Design review of an antibody Fv against archaeal ribosomal protein eS17

A histidine on one of the target's helices, with a glutamine and a second histidine directly after it, sat where the heavy and light chains of the starting antibody met. The target was the archaeal small ribosomal subunit protein eS17. All structures here were modelled, and all binding effects were predicted from those models rather than measured.

Target sequence: MGNIRSQKIKRTSKELVAKYHQHLSTDFDKNKILVNKLTNVGSKRMRNRIAGYVTRIMVQIKDGKVQVIEKLAVGGATQFK

Starting Fv: VH: QVQLVQSGAEVKKPGSSVKVSCKASGGTFSDSNVSWVRQAPGQGLEWMGWIHPSLDDINYAQKFQGRVIITADESSNTAYMELNSLKSEDTAVYYCAKQGRYETIKGLKVEILVLGIWGQGTMVTVSS VL: DIVLTQTPLSLPVSLGDQASISCRSSQSLRKLFGFTFLHWYLQKPGQSPKLLIYKVSSRDSGVPDRFSGSGSGTDFTLKISRVEAEDLGVYFCSQSGYFTPITFGAGTKLELK

Predicted starting complex, target first:
Amino acid sequence: MGNIRSQKIKRTSKELVAKYHQHLSTDFDKNKILVNKLTNVGSKRMRNRIAGYVTRIMVQIKDGKVQVIEKLAVGGATQFK
Amino acid sequence: QVQLVQSGAEVKKPGSSVKVSCKASGGTFSDSNVSWVRQAPGQGLEWMGWIHPSLDDINYAQKFQGRVIITADESSNTAYMELNSLKSEDTAVYYCAKQGRYETIKGLKVEILVLGIWGQGTMVTVSS
Amino acid sequence: DIVLTQTPLSLPVSLGDQASISCRSSQSLRKLFGFTFLHWYLQKPGQSPKLLIYKVSSRDSGVPDRFSGSGSGTDFTLKISRVEAEDLGVYFCSQSGYFTPITFGAGTKLELK
């Protein structure tokens, strides 16, 4: 469901992956710790949703899904160079 | 631009330990990884590990797991690498190197995993 | 671990020559965010390594335009269009992606004939 909170979660998750992909993993509980350090998002529920989305992106990266990685940029159709 | 200044050369006996320091100045210390890389005389470069000081996230190359300890002190802008149980094969120049290159793509700030700034190196000689 | 194989290991030149150094990876280097994290460093005699080119072809600040990088997949090349005395030293390629340890090529020594 694409509402304003869901889009904020997606954007924050993409920003975290772009900047911190070296420190993120495919382990939700480990990623949750880093998300909690790195975000000022107030609710635990929102931080857990960000951690979930971050983990999903990292699994896709590990699986070598280049098209997904190239679509991570903000603003609709994603073009990675 | 950040500059990295390392501690001075050391002569050590086999079986001992060495701790090399790497002090950052002229920029931010805590916002990106500090890596340690060594170079034996006449040889190539070998990555040992990194630390992200503000995240306290540490990664060691498998070869050095159990012998290397990488730490950071944010208050002094200093990273440390301690190598234990020294052998003659550990004779090398030890470098610290810091990341710090980014690309912005459609609103995302992407960290480029590259060693952009290097310390001057610390010669560690292990001999009887 | 990803192995980087540089050729040649020694490259004797005269000043003004064009030089070309190859770096071949043991695996195709996957792109991350559209970038291939393959980099080139120069270590001049008695100095620490210095970043020259990152992301295959991006020159670092202050690097002259006579240096160019190219390649994709497994095959990468550093070219120097007109070698100057300050270019002498050892060139290393390096990779830093794909959930693997950072690795370096063995180096190519650019030296006068």
């Amino acid at each position: 469901m694409g509402n304003i909170r869901s889009q904020k979660i997606k954007r924050t998750s993409k920003e975290l992956v772009a900047k911190y992909h070296q420190h993120l993993s495919t382990d939700f509980d480990k990623n949750k710790i880093l998300v909690n350090k790195l975000t000022n998002v107030g609710s635990k529920r929102m931080r857990n949703r960000i951690a979930g989305y971050v983990t999903r992106i990292m699994v896709q990266i590990k699986d070598g899904k280049v098209q997904v990685i190239e679509k991570l940029a903000v603003g609709g159709a994603t073009q990675f160079k | 631009q950040v500059q990295l200044v390392q501690s001075g050369a050391e002569v050590k006996k086999p079986g001992s330990s060495v701790k090399v320091s790497c002090k950052a100045s002229g920029g931010t210390f805590s916002d990106s990884n500090v890596s340690w890389v060594r170079q034996a005389p006449g040889q190539g470069l070998e990555w040992m590990g990194w630390i992200h000081p503000s995240l306290d996230d540490i990664n060691y190359a498998q070869k050095f797991q159990g012998r290397v300890i990488i730490t950071a002190d944010e208050s002094s802008n200093t990273a440390y690498m301690e190598l234990n149980s020294l052998k003659s094969e550990d004779t090398a120049v030890y470098y610290c190197a810091k990341q710090g290159r980014y690309e912005t793509i459609k609103g995302l700030k992407v960290e480029i995993l590259v060693l952009g700034i290097w310390g001057q190196g610390t010669m560690v000689t292990v001999s009887s | 671990d990803i192995v980087l194989t540089q050729t040649p290991l020694s490259l004797p030149v005269s000043l003004g020559d064009q030089a070309s150094i190859s770096c071949r990876s043991s695996q195709s280097l996957r792109k991350l965010f559209g970038f291939t994290f393959l980099h080139w460093y120069l270590q001049k005699p008695g100095q620490s390594p210095k970043l020259l080119i990152y992301k295959v072809s991006s020159r670092d600040s202050g690097v002259p335009d006579r240096f160019s990088g190219s390649g994709s997949g497994t095959d990468f090349t550093l070219k120097i269009s007109r070698v100057e005395a300050e270019d002498l030293g050892v060139y290393f390629c390096s990779q830093s992606g794909y959930f693997t340890p950072i690795t370096f090529g063995a180096g190519t020594k650019l030296e006068l004939k």

Numbering is sequential along each chain, not by an antibody scheme. Binder residues are marked heavy or light, and unmarked residues belong to the target.

At the start, that histidine, H21, lay against light L32, light F33 and light F37 of CDR-L1. Heavy N33 hydrogen-bonded to Q22 and H23, and heavy W50 rested against both. Heavy L55 nestled among Y20, H23, L34 and L38, while the long CDR-H3 ran along the helix from R11 to Q22. This design served as the first lead.

The first candidate was heavy H52T + heavy L55Q + heavy G107Y + heavy V110M, which, per the model, probably impaired recognition severely. In the starting design, heavy H52 and heavy L55 of CDR-H2 flanked H23, heavy G107 bonded to R11 through its backbone, and heavy V110 grazed A18. The variant could not be placed reliably, so its contacts were unknown.

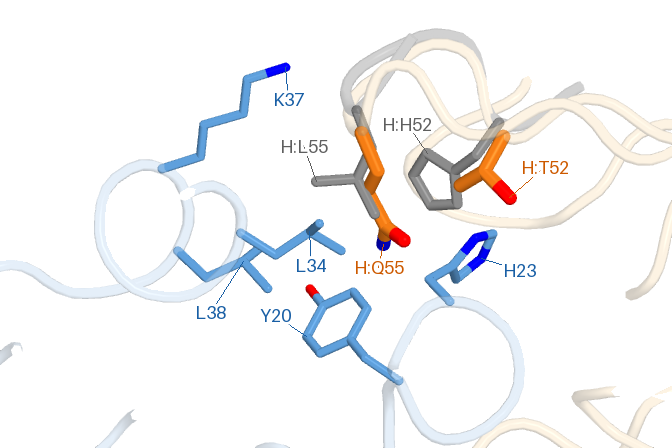
Heavy L55Q and heavy H52T are laid onto the earlier pose near Y20, H23 and L38, with old side chains gray, new ones orange and target residues blue. Throughout, dashed lines are the polar contacts of just the one model drawn; some don't hold up in repeat predictions, and the text doesn't count them.

The heavy V110A + heavy E111D + light L32V + light I102P variant was a keeper, predicted to bind better. In CDR-H3, the smaller alanine settled against A18, and the aspartate gave up packing with K19 but kept the backbone hydrogen bonds to A18 and H21. Light V32 drew back from H21 and I61, and light 102 had no lasting contact in either form. Elsewhere, heavy L108 reached I69 and light Y98 bonded to H21. No swap could be credited alone, and all four entered the current lead.

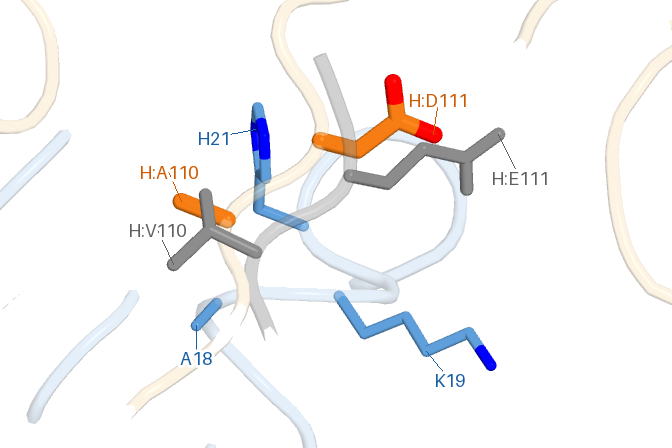
Heavy E111D and heavy V110A are shown beside A18, K19 and H21.

The binder with light S96T, in CDR-L3, was expected to bind far less avidly than the current lead. The serine had only brushed Q22, and the threonine made no consistent contact. Despite new contacts elsewhere with K19 and Q22, heavy N33 lost its hydrogen bonds to Q22 and H23, and heavy W50 came off Q22. The extra methyl group may have disturbed how the heavy chain met those residues.

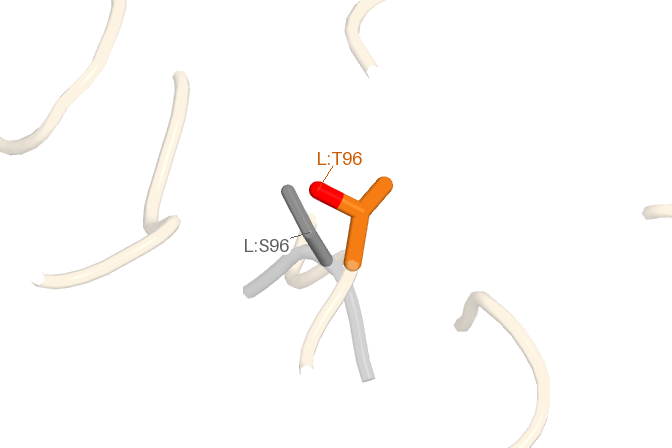
Light S96T is shown with no target residue close enough to draw.

Heavy L55Q + heavy A110K + light F33L + light S96Y was flagged for a possible large loss of predicted affinity. The swaps put a polar amide where leucine had met Y20, L34 and L38, and a long charged side chain where alanine had met A18. They also removed the ring beside V17 and added one near Q22. No dependable pose emerged to show which mattered.

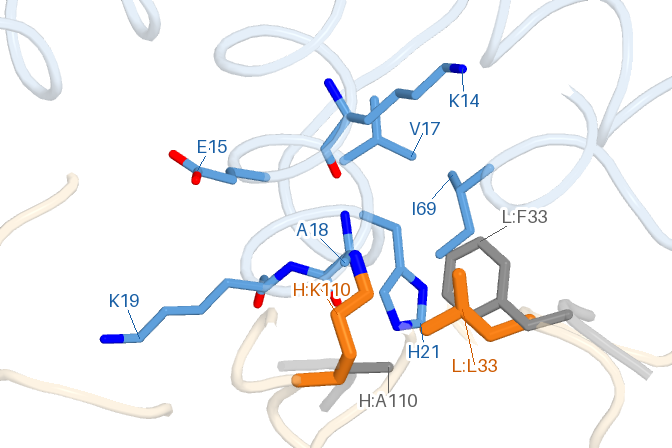
Light F33L and heavy A110K are laid onto the earlier pose near V17, A18, K19 and H21.

With heavy N33S + heavy L108P + light F33L + light S96T, computed affinity fell steeply. In CDR-H1, serine did not reproduce the asparagine's hydrogen bonds to Q22 and H23. Proline left the leucine's place against R11, K14 and E15, and heavy D111 lost its backbone bonds, suggesting a displaced CDR-H3. Light L33 kept A18 and H21 but not V17, I61 or I69. Light S96T had already been costly alone, so the share of the other swaps was unclear.

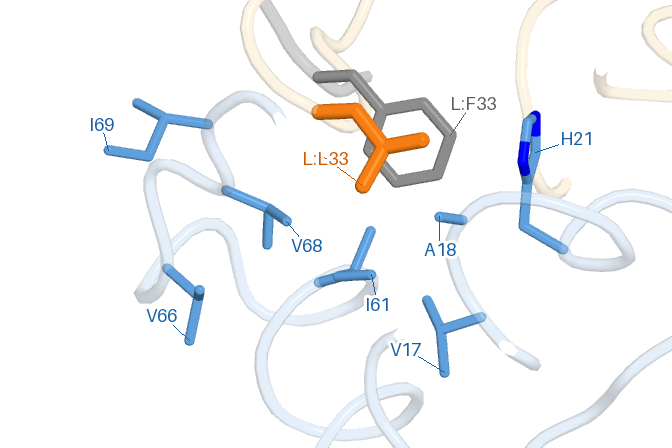
Light F33L is shown among V17, A18, H21, I61 and I69.

Per the model, heavy L108K probably impaired recognition. This CDR-H3 leucine had lain against R11, K14, E15 and I69, whereas lysine kept only K14 and E15. Although the patch is charged, the leucine seemed to use the hydrocarbon stems of its side chains, and a positive charge near R11 and K14 was plausibly unwelcome.

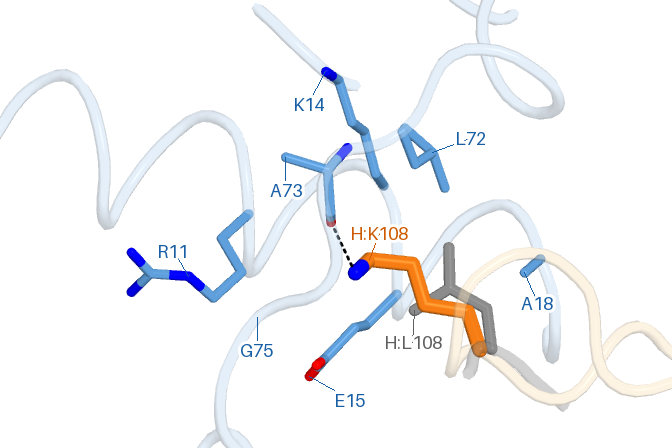
Heavy L108K is shown beside R11, K14, E15 and A18.

The heavy K106M + heavy L113Y + light F33W + light G34F variant was dropped, with much worse predicted binding. Methionine added I69 to the lysine's contact with E70, tyrosine added a bond to the K19 backbone, and light F34 reached Q67. However, tryptophan lost the phenylalanine's hold on H21 and I61, heavy Q99 lost its bond to Q22, and heavy I105 left I69. The added bulk apparently gained peripheral contacts at the expense of central ones.

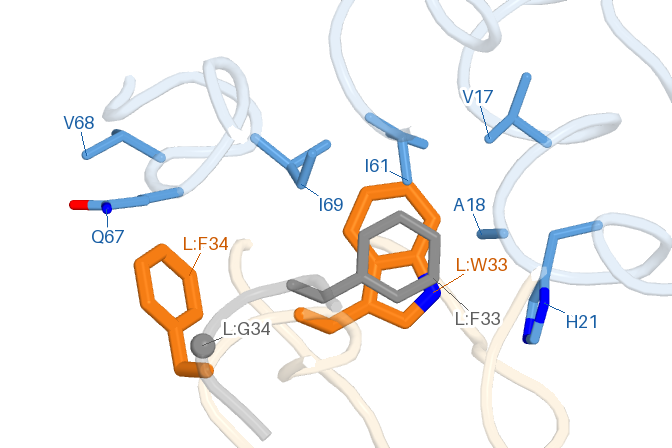
Light F33W and light G34F are shown near V17, H21, Q67 and I69.

The binder with heavy N33G + heavy L55M + heavy G107T + heavy L113R was expected to bind much less avidly than the current lead. These swaps spanned all three heavy CDRs, removing the amide that bonded to Q22 and H23, reshaping the side chain beside Y20, replacing the glycine at R11 and putting a charge where leucine had met H21 and Q22. The model found no trustworthy placement, leaving the cause unresolved.

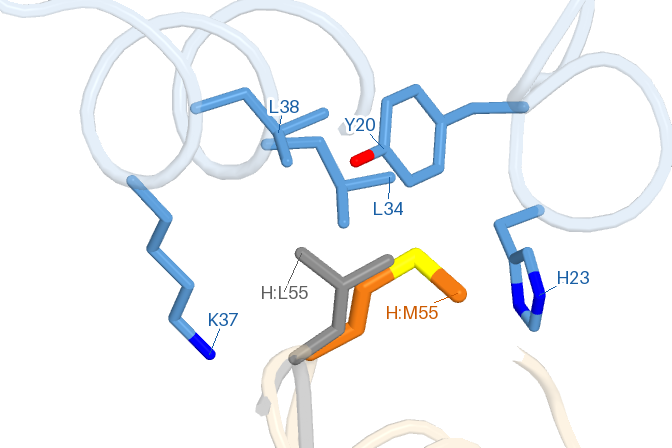
Heavy L55M is laid onto the earlier pose among Y20, H23, L34, K37 and L38.

Heavy A110V + heavy L113T + light R30K + light Y98F was flagged for a possible gain in predicted affinity and became the current lead. Without its hydroxyl, light 98 in CDR-L3 lost a hydrogen bond to H21, but its ring now met M58 as well as H21 and I61. The restored valine only skimmed A18, threonine kept Q22 but not H21, and lysine gave up the arginine's bonds to the I61 and K62 backbone. The contact changes were mostly losses and did not explain the improvement.

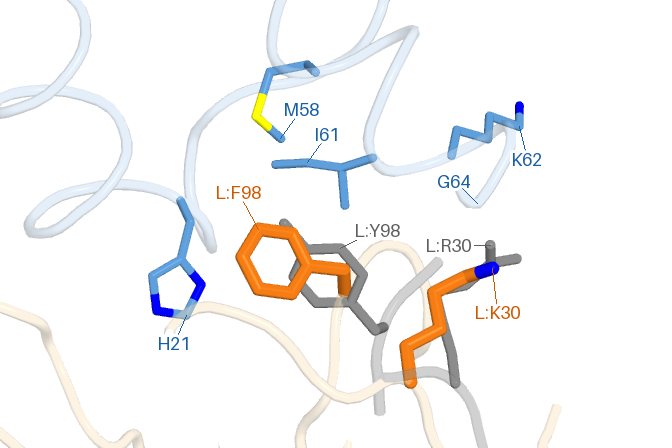
Light Y98F and light R30K are shown beside H21, M58, I61 and K62.

After heavy N33H + heavy D56S + light K30R + light F33H, modelled affinity dropped sharply. Histidines replaced both the amide serving Q22 and H23 and the nonpolar ring against V17, A18 and I69. The other two positions had made only glancing contacts, which made the histidines the likelier cause, though there was no reliable pose to check.

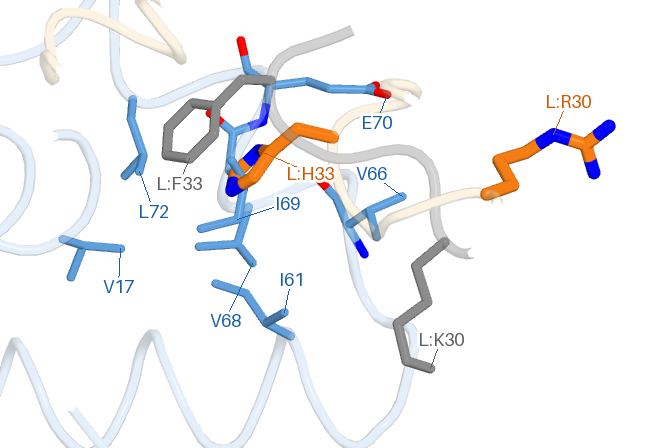
Light F33H and light K30R are laid onto the earlier pose near V17, I61 and I69.

According to the model, heavy W50R + heavy L108R + light F33I + light F37S probably weakened recognition. Heavy R50 retained Q22 but lost H23, and heavy R108 brought its positive charge close to that of K14, echoing the earlier lysine. Light I33 traded V17 and A18 for H21, which light S37 no longer reached. The backbone bond from heavy G107 to R11 also disappeared. Lost aromatic surface and charge repulsion could both have contributed.

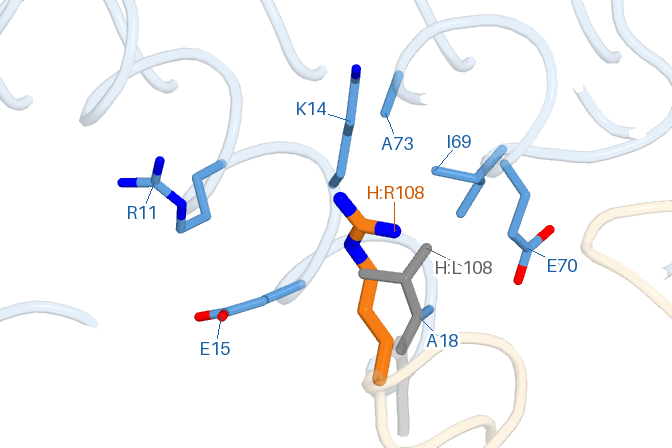
Heavy L108R is shown beside R11, K14, E15 and A18.

The light F98S variant was predicted to bind better and was kept as the current lead. The ring had leaned on H21, M58 and I61, while serine hydrogen-bonded to both the backbone and the side chain of H21. CDR-H3 adjusted too: heavy K109 lost a backbone bond to K19, but heavy I105 and heavy K106 met I69, and the latter's backbone bonded to R11. A close polar fit to H21 seemed to be worth more here than a broad nonpolar contact.

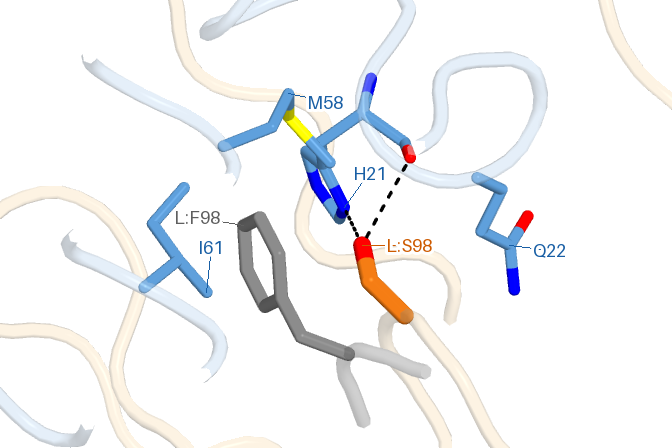
Light F98S is shown beside H21, Q22, M58 and I61.

The binder with light S98Y, which restored the starting residue, was expected to bind less avidly than the current lead. Tyrosine lay against H21 and I61 without the serine's hydrogen bonds. Heavy I105 and heavy K106 left I69, and heavy K109 regained its backbone bond to K19 while bringing the two positive charges close. Since tyrosine also carries a hydroxyl, serine's advantage probably lay in its small size and where it held that group.

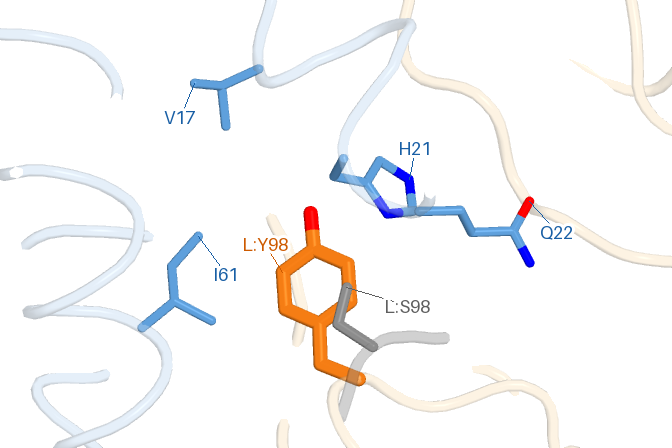
Light S98Y is shown near H21, Q22 and I61, with the old binder laid onto the new pose.

Heavy W50T + heavy K106Y + heavy V110D + light F37H drew a flag for a possible major loss of computed affinity. The swaps removed the indole against Q22 and H23, put a ring in place of the lysine at I69, set a charge beside A18 and made the ring at H21 more polar. Any of these could have hurt, but the modelled complex was too uncertain to interpret.

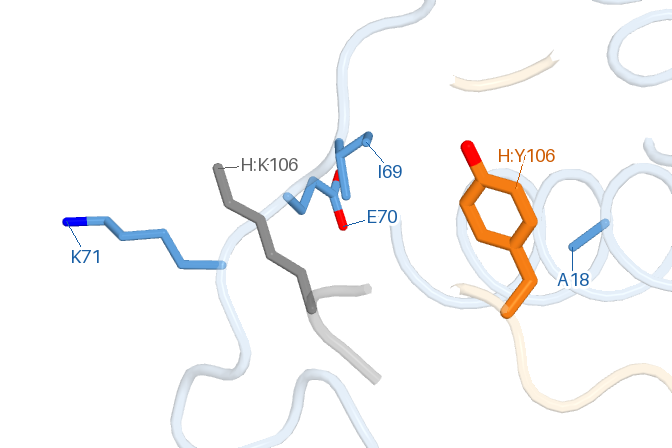
Heavy K106Y is laid onto the earlier pose near A18, I69, E70 and K71.

When the binder was modified by heavy L55Y + heavy D57A + light F33W + light S96G, its predicted affinity fell a long way. The pose shifted, tyrosine did not take up the leucine's place among Y20, L34 and L38, and alanine could not keep the aspartate's bond to H23. Tryptophan merely grazed K14, where phenylalanine had also covered V17, A18, Q67 and I69, and glycine lost the serine's faint touch on Q22. The larger rings may not have fitted, though neither was tested alone.

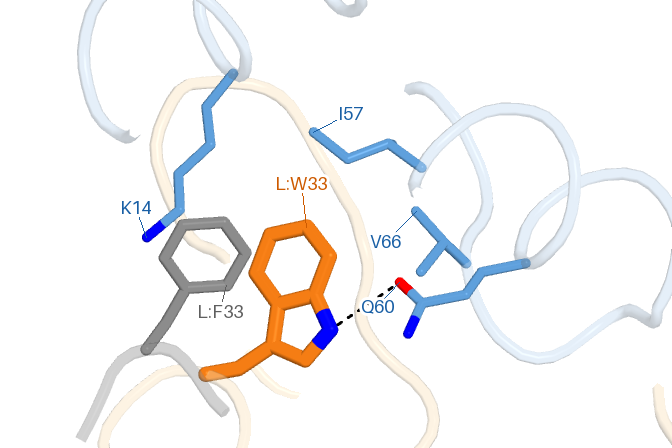
Light F33W is shown near K14, I57, Q60 and V66, with the old binder laid onto the new pose.

The best design overall was the candidate that introduced light F98S, with a confidently modelled interface and far better predicted binding than the start. Its net changes were heavy E111D + heavy L113T + light R30K + light L32V + light Y98S + light I102P, heavy 110 having returned to valine.

Final Fv: VH: QVQLVQSGAEVKKPGSSVKVSCKASGGTFSDSNVSWVRQAPGQGLEWMGWIHPSLDDINYAQKFQGRVIITADESSNTAYMELNSLKSEDTAVYYCAKQGRYETIKGLKVDITVLGIWGQGTMVTVSS VL: DIVLTQTPLSLPVSLGDQASISCRSSQSLKKVFGFTFLHWYLQKPGQSPKLLIYKVSSRDSGVPDRFSGSGSGTDFTLKISRVEAEDLGVYFCSQSGSFTPPTFGAGTKLELK

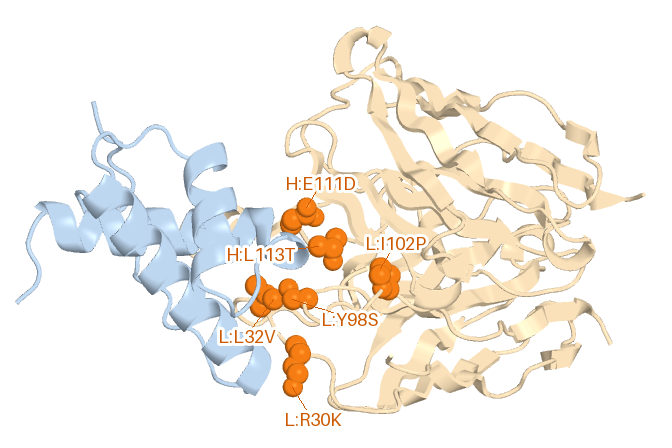
The final complex is shown with the target pale blue, the binder pale orange and the side chains that differ from the start as orange spheres.

The predictions favored a binder that surrounded H21, Q22 and H23 with hydrogen bonds and flanking rings. At light 98, serine outperformed both phenylalanine and tyrosine in single swaps. Heavy N33, heavy D57 and heavy Q99 supplied the other polar side chains, while heavy W50, heavy H52 and light F37 supplied the rings. Around this center, the favored design kept leucine at heavy 55 for the Y20, L34 and L38 patch, leucine at heavy 108 along K14 and E15, and phenylalanines at light 33 and light 99 for the surfaces around V17 and M58. CDR-H3 held the helix through the backbone of heavy K106, heavy G107 and heavy D111, and every lead had a small nonpolar residue at heavy 110.

The clearest things to avoid were a positive charge at heavy 108, threonine in place of light S96 and an aromatic ring at light 98. Every candidate that replaced heavy N33, heavy W50, heavy L55, light F33 or light F37 was also predicted to bind worse. Those swaps always came with others, so the predictions favored keeping these residues without establishing what each contributed.